# A helical minibinder against a family I36 peptidase inhibitor

The starting design is an 89-residue minibinder that sets its first and fourth helices against a loop-rich face of the target, a peptidase inhibitor of family I36 from Cellulomonas uda.

Target sequence: MPALALADSGDGKTACNVGEICFARDDATVRYQKHFWYGASHDNYYFWDTVENDPDGSELKNNADQVRNRDRTCDVKVIDDRGLLPDDVQTIPNNGVWTPLKDSVDNENDRHERVC

Starting binder: DSASDQKKQKLHEKIMAFIEKDPKVAAKLVEIAIKKGFKNPAIFASKMMAILAMLKSGNYNANKADEYIHEILEAATDEELEILLKALQ

Predicted complex (target, then binder):
């Protein structure tokens, strides 16, 4: 199998590219990531193993520990949608830095929205 | 806004899936942008033709395609996004 010199030169699956909003599964590493260009519900998305370059199989929803906002202009709201209760929200500036999610949304992430 | 982002995300995923399976989708989308009078059909033409060129030359770069599709969808109005969604159903 040609595992390809699709070296991770900045695609949407392996590297968190300029313009993307990226989530990492773990606190201590950013190995398992999911990347978006837009706001999205976290339903039915899965983390990608950026070291082995294959699917991890872990669900994104309620399993993110870190976020990196590389959007060119917009802040990002990471949202724990609590149904009848008020949502918990963390707003992340577009500073391109991997940022731990705060306790109220850490592993409670249901969606994110761009704030432009 | 959030509703437009949902359309963009859905469209982005659909276009990426189709373009690897059926490169004629690139030409179809450019044709739609021209025929339906999109505000900026030139960005569709330039970016989709760049993707098509990569496919034809055997030098397809998914990262570049991903970036080009992002540029296209960011430039589209909400009405234009809806037209594209219907065309790709």
């Amino acid at each position: 199998m040609p595992a390809l010199a699709l070296a991770d030169s900045g695609d949407g699956k392996t590297a968190c590219n300029v313009g993307e909003i990226c989530f990492a599964r773990d606190d201590a590493t950013v190995r398992y990531q999911k990347h978006f260009w837009y706001g999205a519900s976290h339903d039915n998305y899965y983390f990608w193993d950026t070291v082995e370059n294959d699917p991890d199989g872990s669900e994104l929803k309620n399993n993110a520990d870190q976020v990196r906002n590389r959007d060119r202009t917009c802040d990002v709201k990471v949202i724990d949608d609590r149904g009848l209760l008020p949502d918990d929200v963390q707003t992340i500036p577009n500073n391109g830095v991997w940022t731990p999610l705060k306790d109220s949304v850490d592993n409670e992430n249901d969606r994110h929205e761009r704030v432009c | 806004d959030s509703a437009s982002d949902q359309k963009k995300q859905k469209l982005h995923e659909k276009i990426m899936a189709f373009i690897e399976k059926d490169p004629k989708v690139a030409a179809k989308l450019v044709e739609i942008a021209i025929k339906k009078g999109f505000k900026n059909p030139a960005i569709f033409a330039s970016k989709m033709m760049a993707i098509l060129a990569m496919l034809k030359s055997g030098n397809y770069n998914a990262n570049k395609a991903d970036e080009y599709i992002h540029e296209i969808l960011e430039a589209a109005t909400d009405e234009e996004l809806e037209i594209l969604l219907k065309a790709l159903q």

The helices meet around the target's Trp37 and Tyr38. From the binder's helix 1, Asp5, Lys8, Gln9 and His12 line Tyr38, while Glu13 reaches the target's Tyr45. From helix 4, Asp66 lies against Trp37, Leu73 against Tyr38, and His70 against both. The binder's Asp5 and Glu74 each form a salt bridge with the target's Arg114.

Every structure and every effect on binding here is computed, not measured. Each round edits the best design so far, which we call the template.

## Around the target's Arg114 and Tyr38

With Glu74 to Arg, this binder is predicted to grip the target far worse. The salt bridge from helix 4 to the target's Arg114 is gone, and the new arginine lies near the target's Arg72. Reversing the charge probably turns attraction into repulsion on this basic patch. The template keeps Glu74.

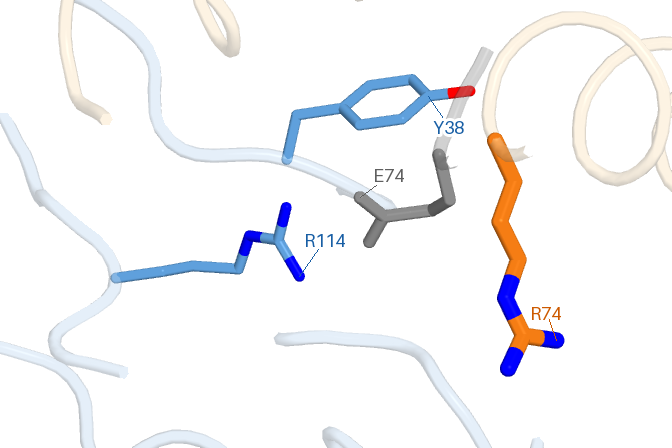
Glu74 to Arg beside the target's Tyr38 and Arg114, with the old side chain in gray, the new one in orange and target residues in blue. Here and below, any dashes link polar atoms that lie close in one sampled model; the text goes by what most predictions agree on, which may be fewer bonds.

Binding after Asp5 to Glu and Gln9 to Trp, made together on helix 1, is predicted to be much weaker. Glu5 retains the salt bridge to the target's Arg114 and a hydrogen bond to its Gly39 backbone, but no longer nestles against Tyr38 and Gly39. Trp9 keeps the glutamine's contacts with the target's Phe36 and Tyr38 and spreads onto Ser9, Ala40 and Tyr45. The binder shifts: its Glu71 pairs with the target's Arg72, and its Glu13 leaves Tyr45. The larger side chains may push the helix out of place, though we cannot assign the loss to either one. Both are dropped.

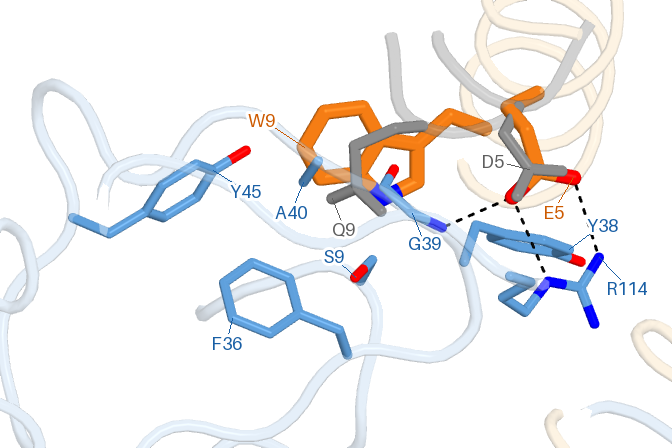
Gln9 to Trp and Asp5 to Glu among target residues including Phe36, Tyr38, Gly39, Tyr45 and Arg114.

Let's talk about Leu73 to Lys. It badly hurts predicted binding. The leucine on helix 4 rests against the target's Tyr38, whereas the lysine variant cannot be placed reliably, so we have no new contacts to read. A likely explanation is that covering this ring with lysine would mean partly burying a charge. Leu73 stays.

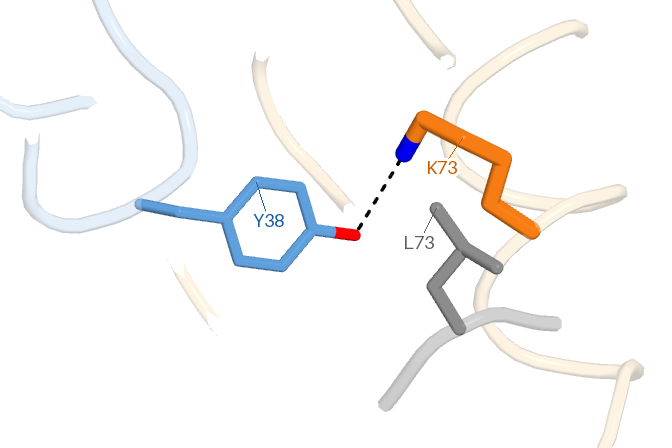
Leu73 to Lys next to the target's Tyr38.

With Gln9 to Pro, the modelled grip is far worse. Gln9 lies against the target's Phe36 and Tyr38, and with proline there the binder's position becomes uncertain. Proline lacks the backbone NH that a helix uses for hydrogen bonding, so it may distort helix 1 as well as remove the glutamine's contacts. The edit is discarded.

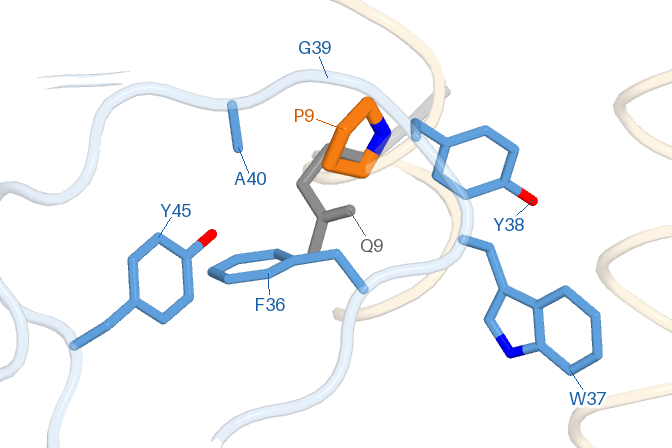
Gln9 to Pro, laid onto the template's pose near the target's Phe36, Trp37 and Tyr38.

## The Trp37 flank and the neighboring face of helix 1

Binding after Asn63 to Asp is computed to be about the same. Both side chains reach from helix 4 to hydrogen-bond with the backbone of the target's Gly12. They are nearly identical in shape, and the added charge seems to matter little here. The template keeps Asn63.

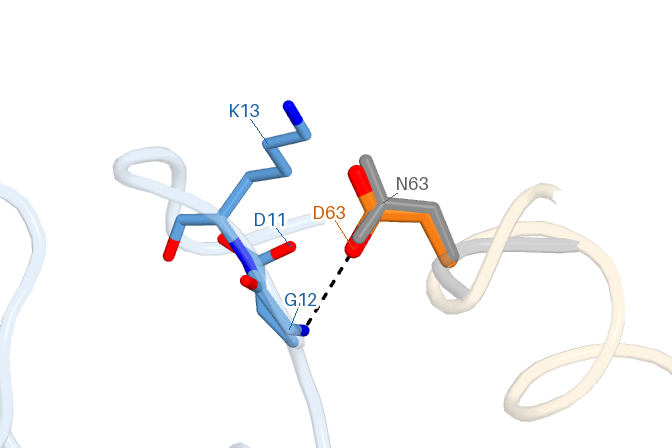
Asn63 to Asp near the target's Asp11, Gly12 and Lys13, with the old binder laid onto the new pose.

Now consider Asp66 to Ser. It hurts predicted binding. Asp66 both touches and hydrogen-bonds to the target's Trp37, but sits near a like charge, the target's Glu20. Serine removes that charge and keeps the hydrogen bond, yet gives up the close fit against the ring. On helix 1, Gln9 gains hydrogen bonds to the target backbone, and His12 switches its hydrogen bond from the target's Tyr38 to Trp37. Serine may simply be too small, and Asp66 remains.

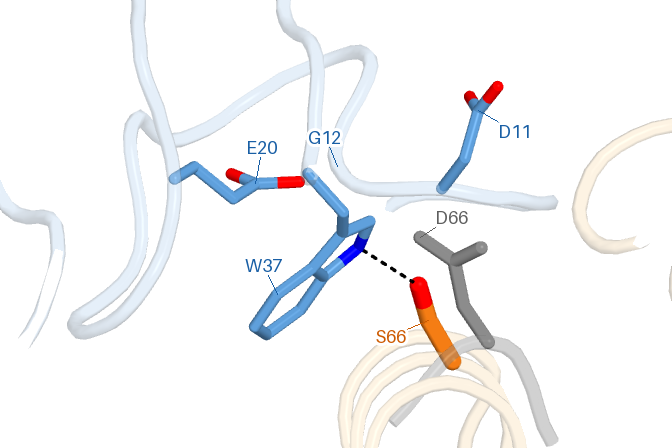
Asp66 to Ser with the target's Asp11, Gly12, Glu20 and Trp37.

With Asp5 to Tyr and His12 to Phe, the binder is expected to hold the target far less well. In the template, His12 touches the target's Trp37 and Tyr38 and hydrogen-bonds to the latter, while Asp5 pairs with the target's Arg114. Phenylalanine cannot make that hydrogen bond, nor tyrosine that salt bridge. The variant has no dependable placement, and either edit could be responsible. Neither is kept.

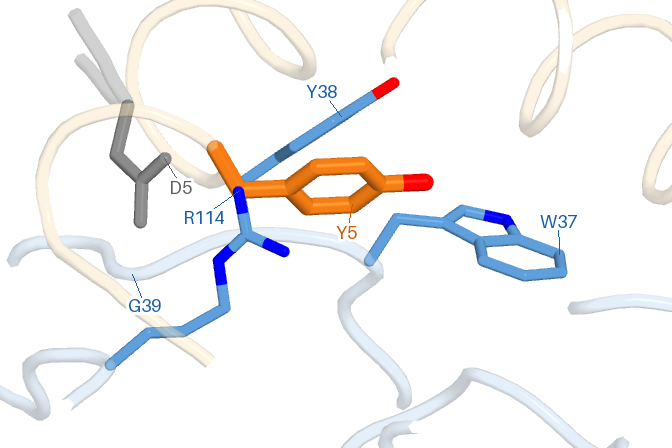
Asp5 to Tyr, laid onto the template's pose beside the target's Trp37, Tyr38, Gly39 and Arg114.

Predicted binding after Asp66 to Phe is much weaker. The phenylalanine still leans on the target's Trp37 but loses the hydrogen bond to it, while the binder's Gln9 gains contacts with Trp37 and Tyr38. One reading is that a bulky ring fits poorly in this partly polar site. Again, removing the charge near the target's Glu20 is not enough, and the template is unchanged.

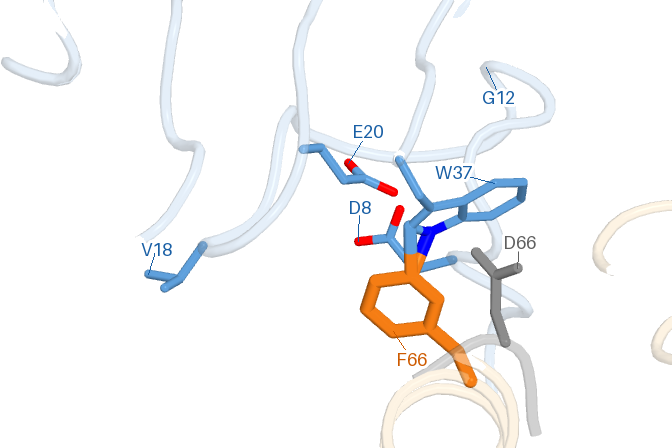
Asp66 to Phe among the target's Asp8, Gly12, Val18, Glu20 and Trp37.

## The charged cluster at Arg114

Let's turn to Glu74 to Ala. It hurts modelled binding. Alanine loses the salt bridge to the target's Arg114 and finds no lasting contact of its own. The penalty is milder than with arginine, which fits the idea that losing an attraction costs something and adding a repulsion costs more. Glu74 stays.

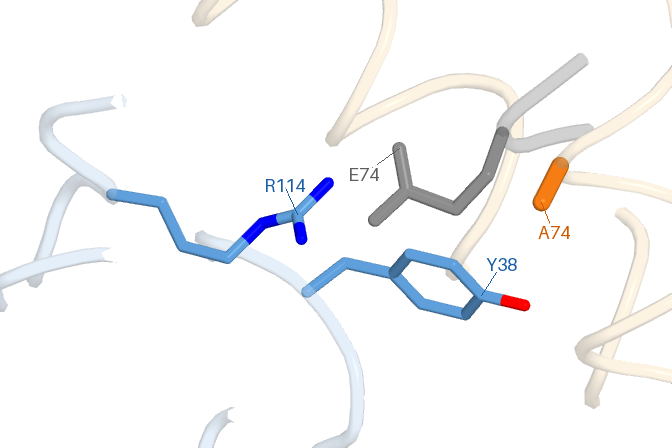
Glu74 to Ala beside the target's Tyr38 and Arg114.

With Asp5 to Leu, the predicted grip is far worse. Leucine resembles aspartate in outline, but its side chain can neither pair with the target's Arg114 nor hydrogen-bond to the target's Gly39 backbone. No trustworthy bound arrangement emerges. Because this edit stands alone, it suggests that the polar contacts of position 5 matter in their own right. Asp5 is retained.

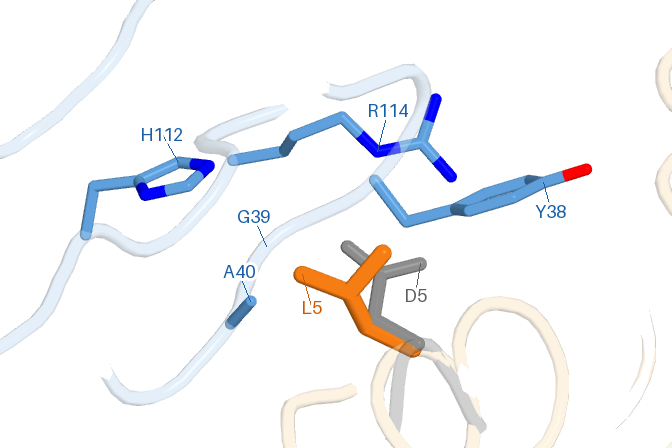
Asp5 to Leu, laid onto the template's pose near the target's Tyr38, Gly39 and Arg114.

Binding after Lys8 to Val is predicted to be weaker. Lys8 lies along the target's Tyr38 with its positive charge close to the target's Arg114. Valine still touches the tyrosine and removes the like charge, but the binder shifts and its Glu74 loses the salt bridge to Arg114. Lysine may help organize this cluster of charges, so judge an apparent repulsion together with its neighbors. The starting design is still the template.

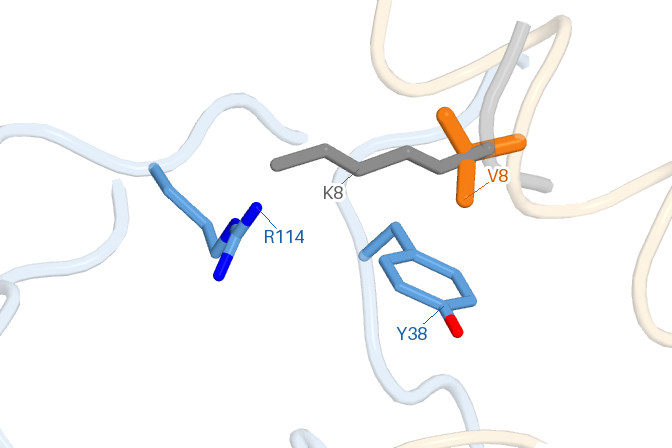
Lys8 to Val with the target's Tyr38 and Arg114.

## The rim, from Ser41 to Asn17

Let's talk about Gln6 to Asp. It helps predicted binding. Gln6, on helix 1, has no stable partner, whereas aspartate hydrogen-bonds to the backbone of the target's Ser41. The binder's Gln9 also gains hydrogen bonds to the backbone of the target's Trp37 and Tyr38, although Asp66 loses its own to Trp37. A short carboxylate is a good partner for an exposed backbone NH, and it may pin this end of the helix to the loop. Asp6 enters the template.

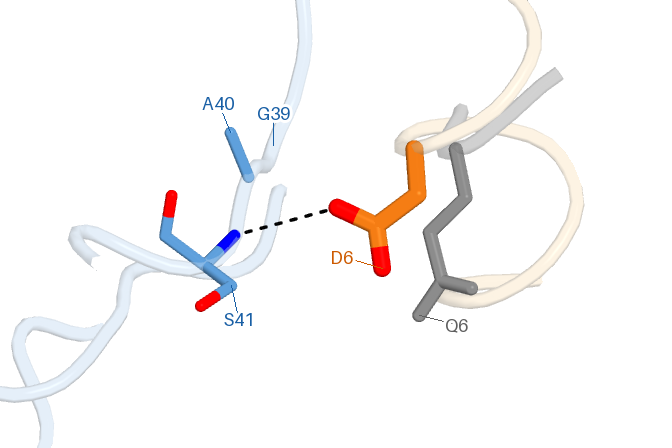
Gln6 to Asp beside the target's Gly39, Ala40 and Ser41.

With the binder's Glu20 to Lys and Asn63 to Tyr, the design is predicted to grip the target better. Position 20, on helix 1, goes from grazing the target's Leu4 and Ala5 to having no persistent contact. Asn63, in the current template, hydrogen-bonds to the target's Asn17. Tyrosine instead lies against the target's Asn17 and Trp37 and hydrogen-bonds to the Val18 backbone. A ring with a polar tip plausibly suits this mixed surface, but the paired edits cannot be credited separately. Both are carried forward.

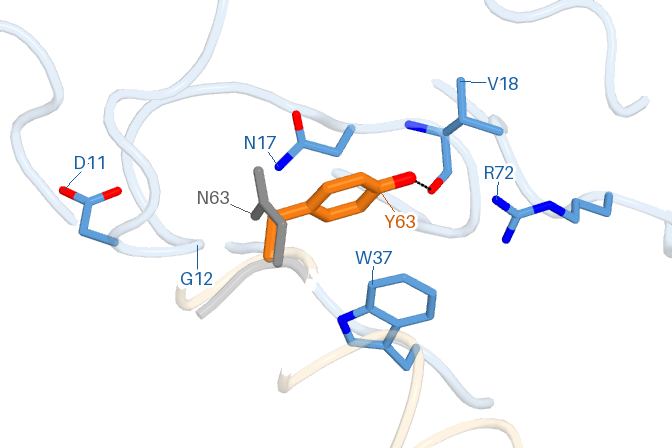
Asn63 to Tyr among target residues including Asn17, Val18 and Trp37.

## Outer positions and the aromatic center

Computed binding after Glu82 to Asp is about the same. This position on helix 5 makes no sustained contact with the target in either form, and the charge is preserved, so there is little reason to expect a change. Glu82 stays.

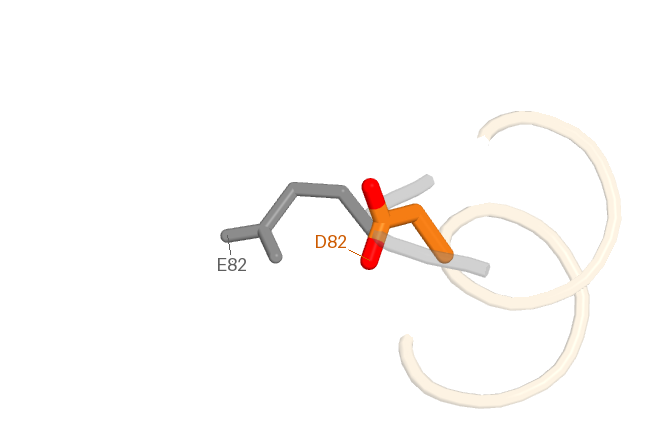
Glu82 to Asp, with no target residue close enough to be drawn.

Now take Asp66 to Thr. It leaves predicted binding essentially unchanged. Threonine stays against the target's Trp37 and removes the charge near the target's Glu20. The binder's Met16 comes into contact with Trp37, while its Tyr63 and His70 leave that ring and Tyr63 loses its hydrogen bond to the target's Val18. Gains and losses may cancel. Alongside serine and phenylalanine, this suggests a preference for modest size, although those were tried on an earlier template. Asp66 is kept.

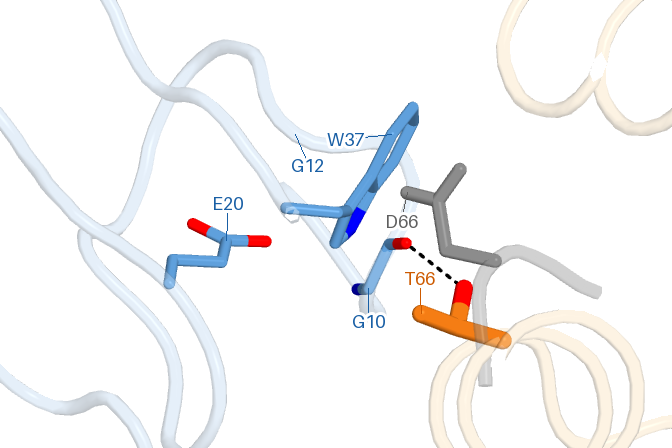
Asp66 to Thr with the target's Gly10, Gly12, Glu20 and Trp37.

With Ser4 to Thr and Glu82 to Asp, the modelled grip is about the same. Neither position, on helix 1 or helix 5, steadily engages the target before or after these conservative edits. Neither edit is adopted.

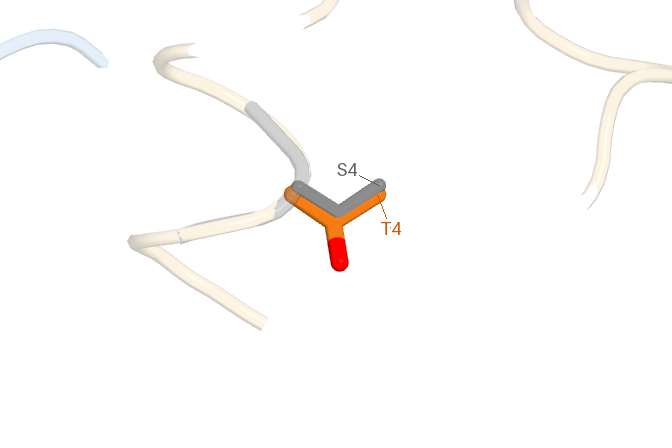
Ser4 to Thr, with no target residue near enough to show.

Binding after Lys8 to Leu and Glu13 to Ala is predicted to be much weaker. Leu8 still touches the target's Tyr38, but Ala13 gives up the glutamate's hydrogen bond and close contact with the target's Tyr45. The binder shifts and helix 1 loosens: Asp6 releases the target's Ser41, and Gln9 loses its hold on the target's Phe36 and Trp37 backbone. New contacts from the binder's Tyr63 and Asp66 apparently do not compensate. Valine's result makes position 8 a suspect, but either edit may contribute, and both are dropped.

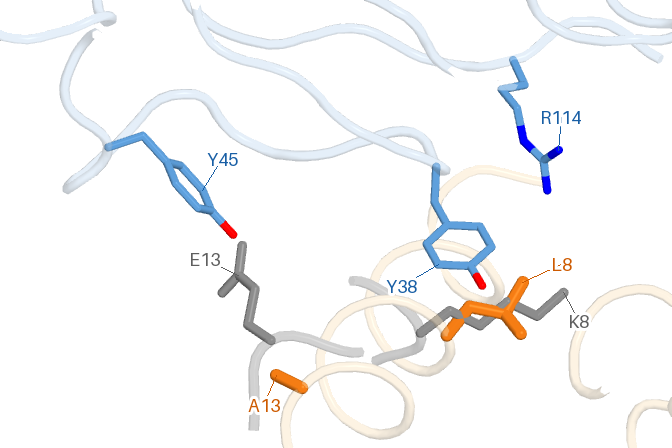
Lys8 to Leu and Glu13 to Ala with the target's Tyr38, Tyr45 and Arg114.

## The interface as a whole

The best design carries Gln6 to Asp, Glu20 to Lys and Asn63 to Tyr, and it is predicted to bind far better than the start.

Final binder: DSASDDKKQKLHEKIMAFIKKDPKVAAKLVEIAIKKGFKNPAIFASKMMAILAMLKSGNYNAYKADEYIHEILEAATDEELEILLKALQ

Its interface is modelled with confidence. The original central arrangement persists, and the binder also sets Ala62 against the target's Asp11 and pairs Glu67 with the target's Arg72.

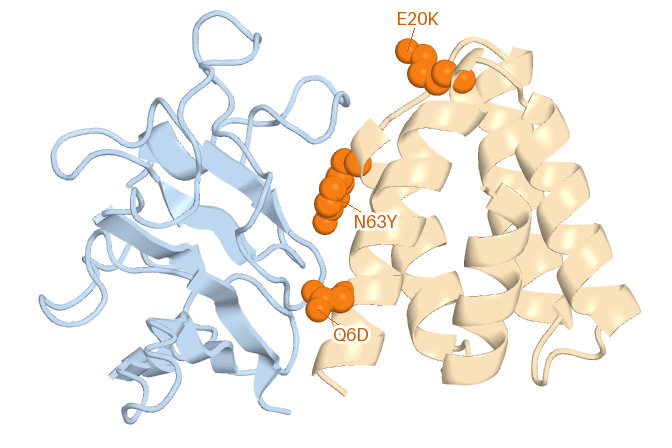
The whole final complex, with the target in pale blue, the binder in pale orange and side chains that differ from the start as orange spheres.

The predictions favor a binder that surrounds the target's Trp37 and Tyr38 and offers acids to its Arg114. On the binder, that means aspartate at 5, glutamate at 74, nonpolar leucine at 73, lysine at 8 and glutamine at 9. His12 and Glu13 supply hydrogen bonds to the target's tyrosines, though each is edited only alongside another position, and His70 touches both central rings but is untested. Position 66 appears to suit a compact polar side chain, aspartate or threonine.

The predicted gains come at the rim, from an aspartate at 6 that reaches the target's backbone and from tyrosine at 63 introduced together with lysine at 20. The predictions argue against a positive charge at 73 or 74, removal of the acid at 5 or 74, proline at 9, a purely aliphatic side chain at 8, and a very small or bulky one at 66.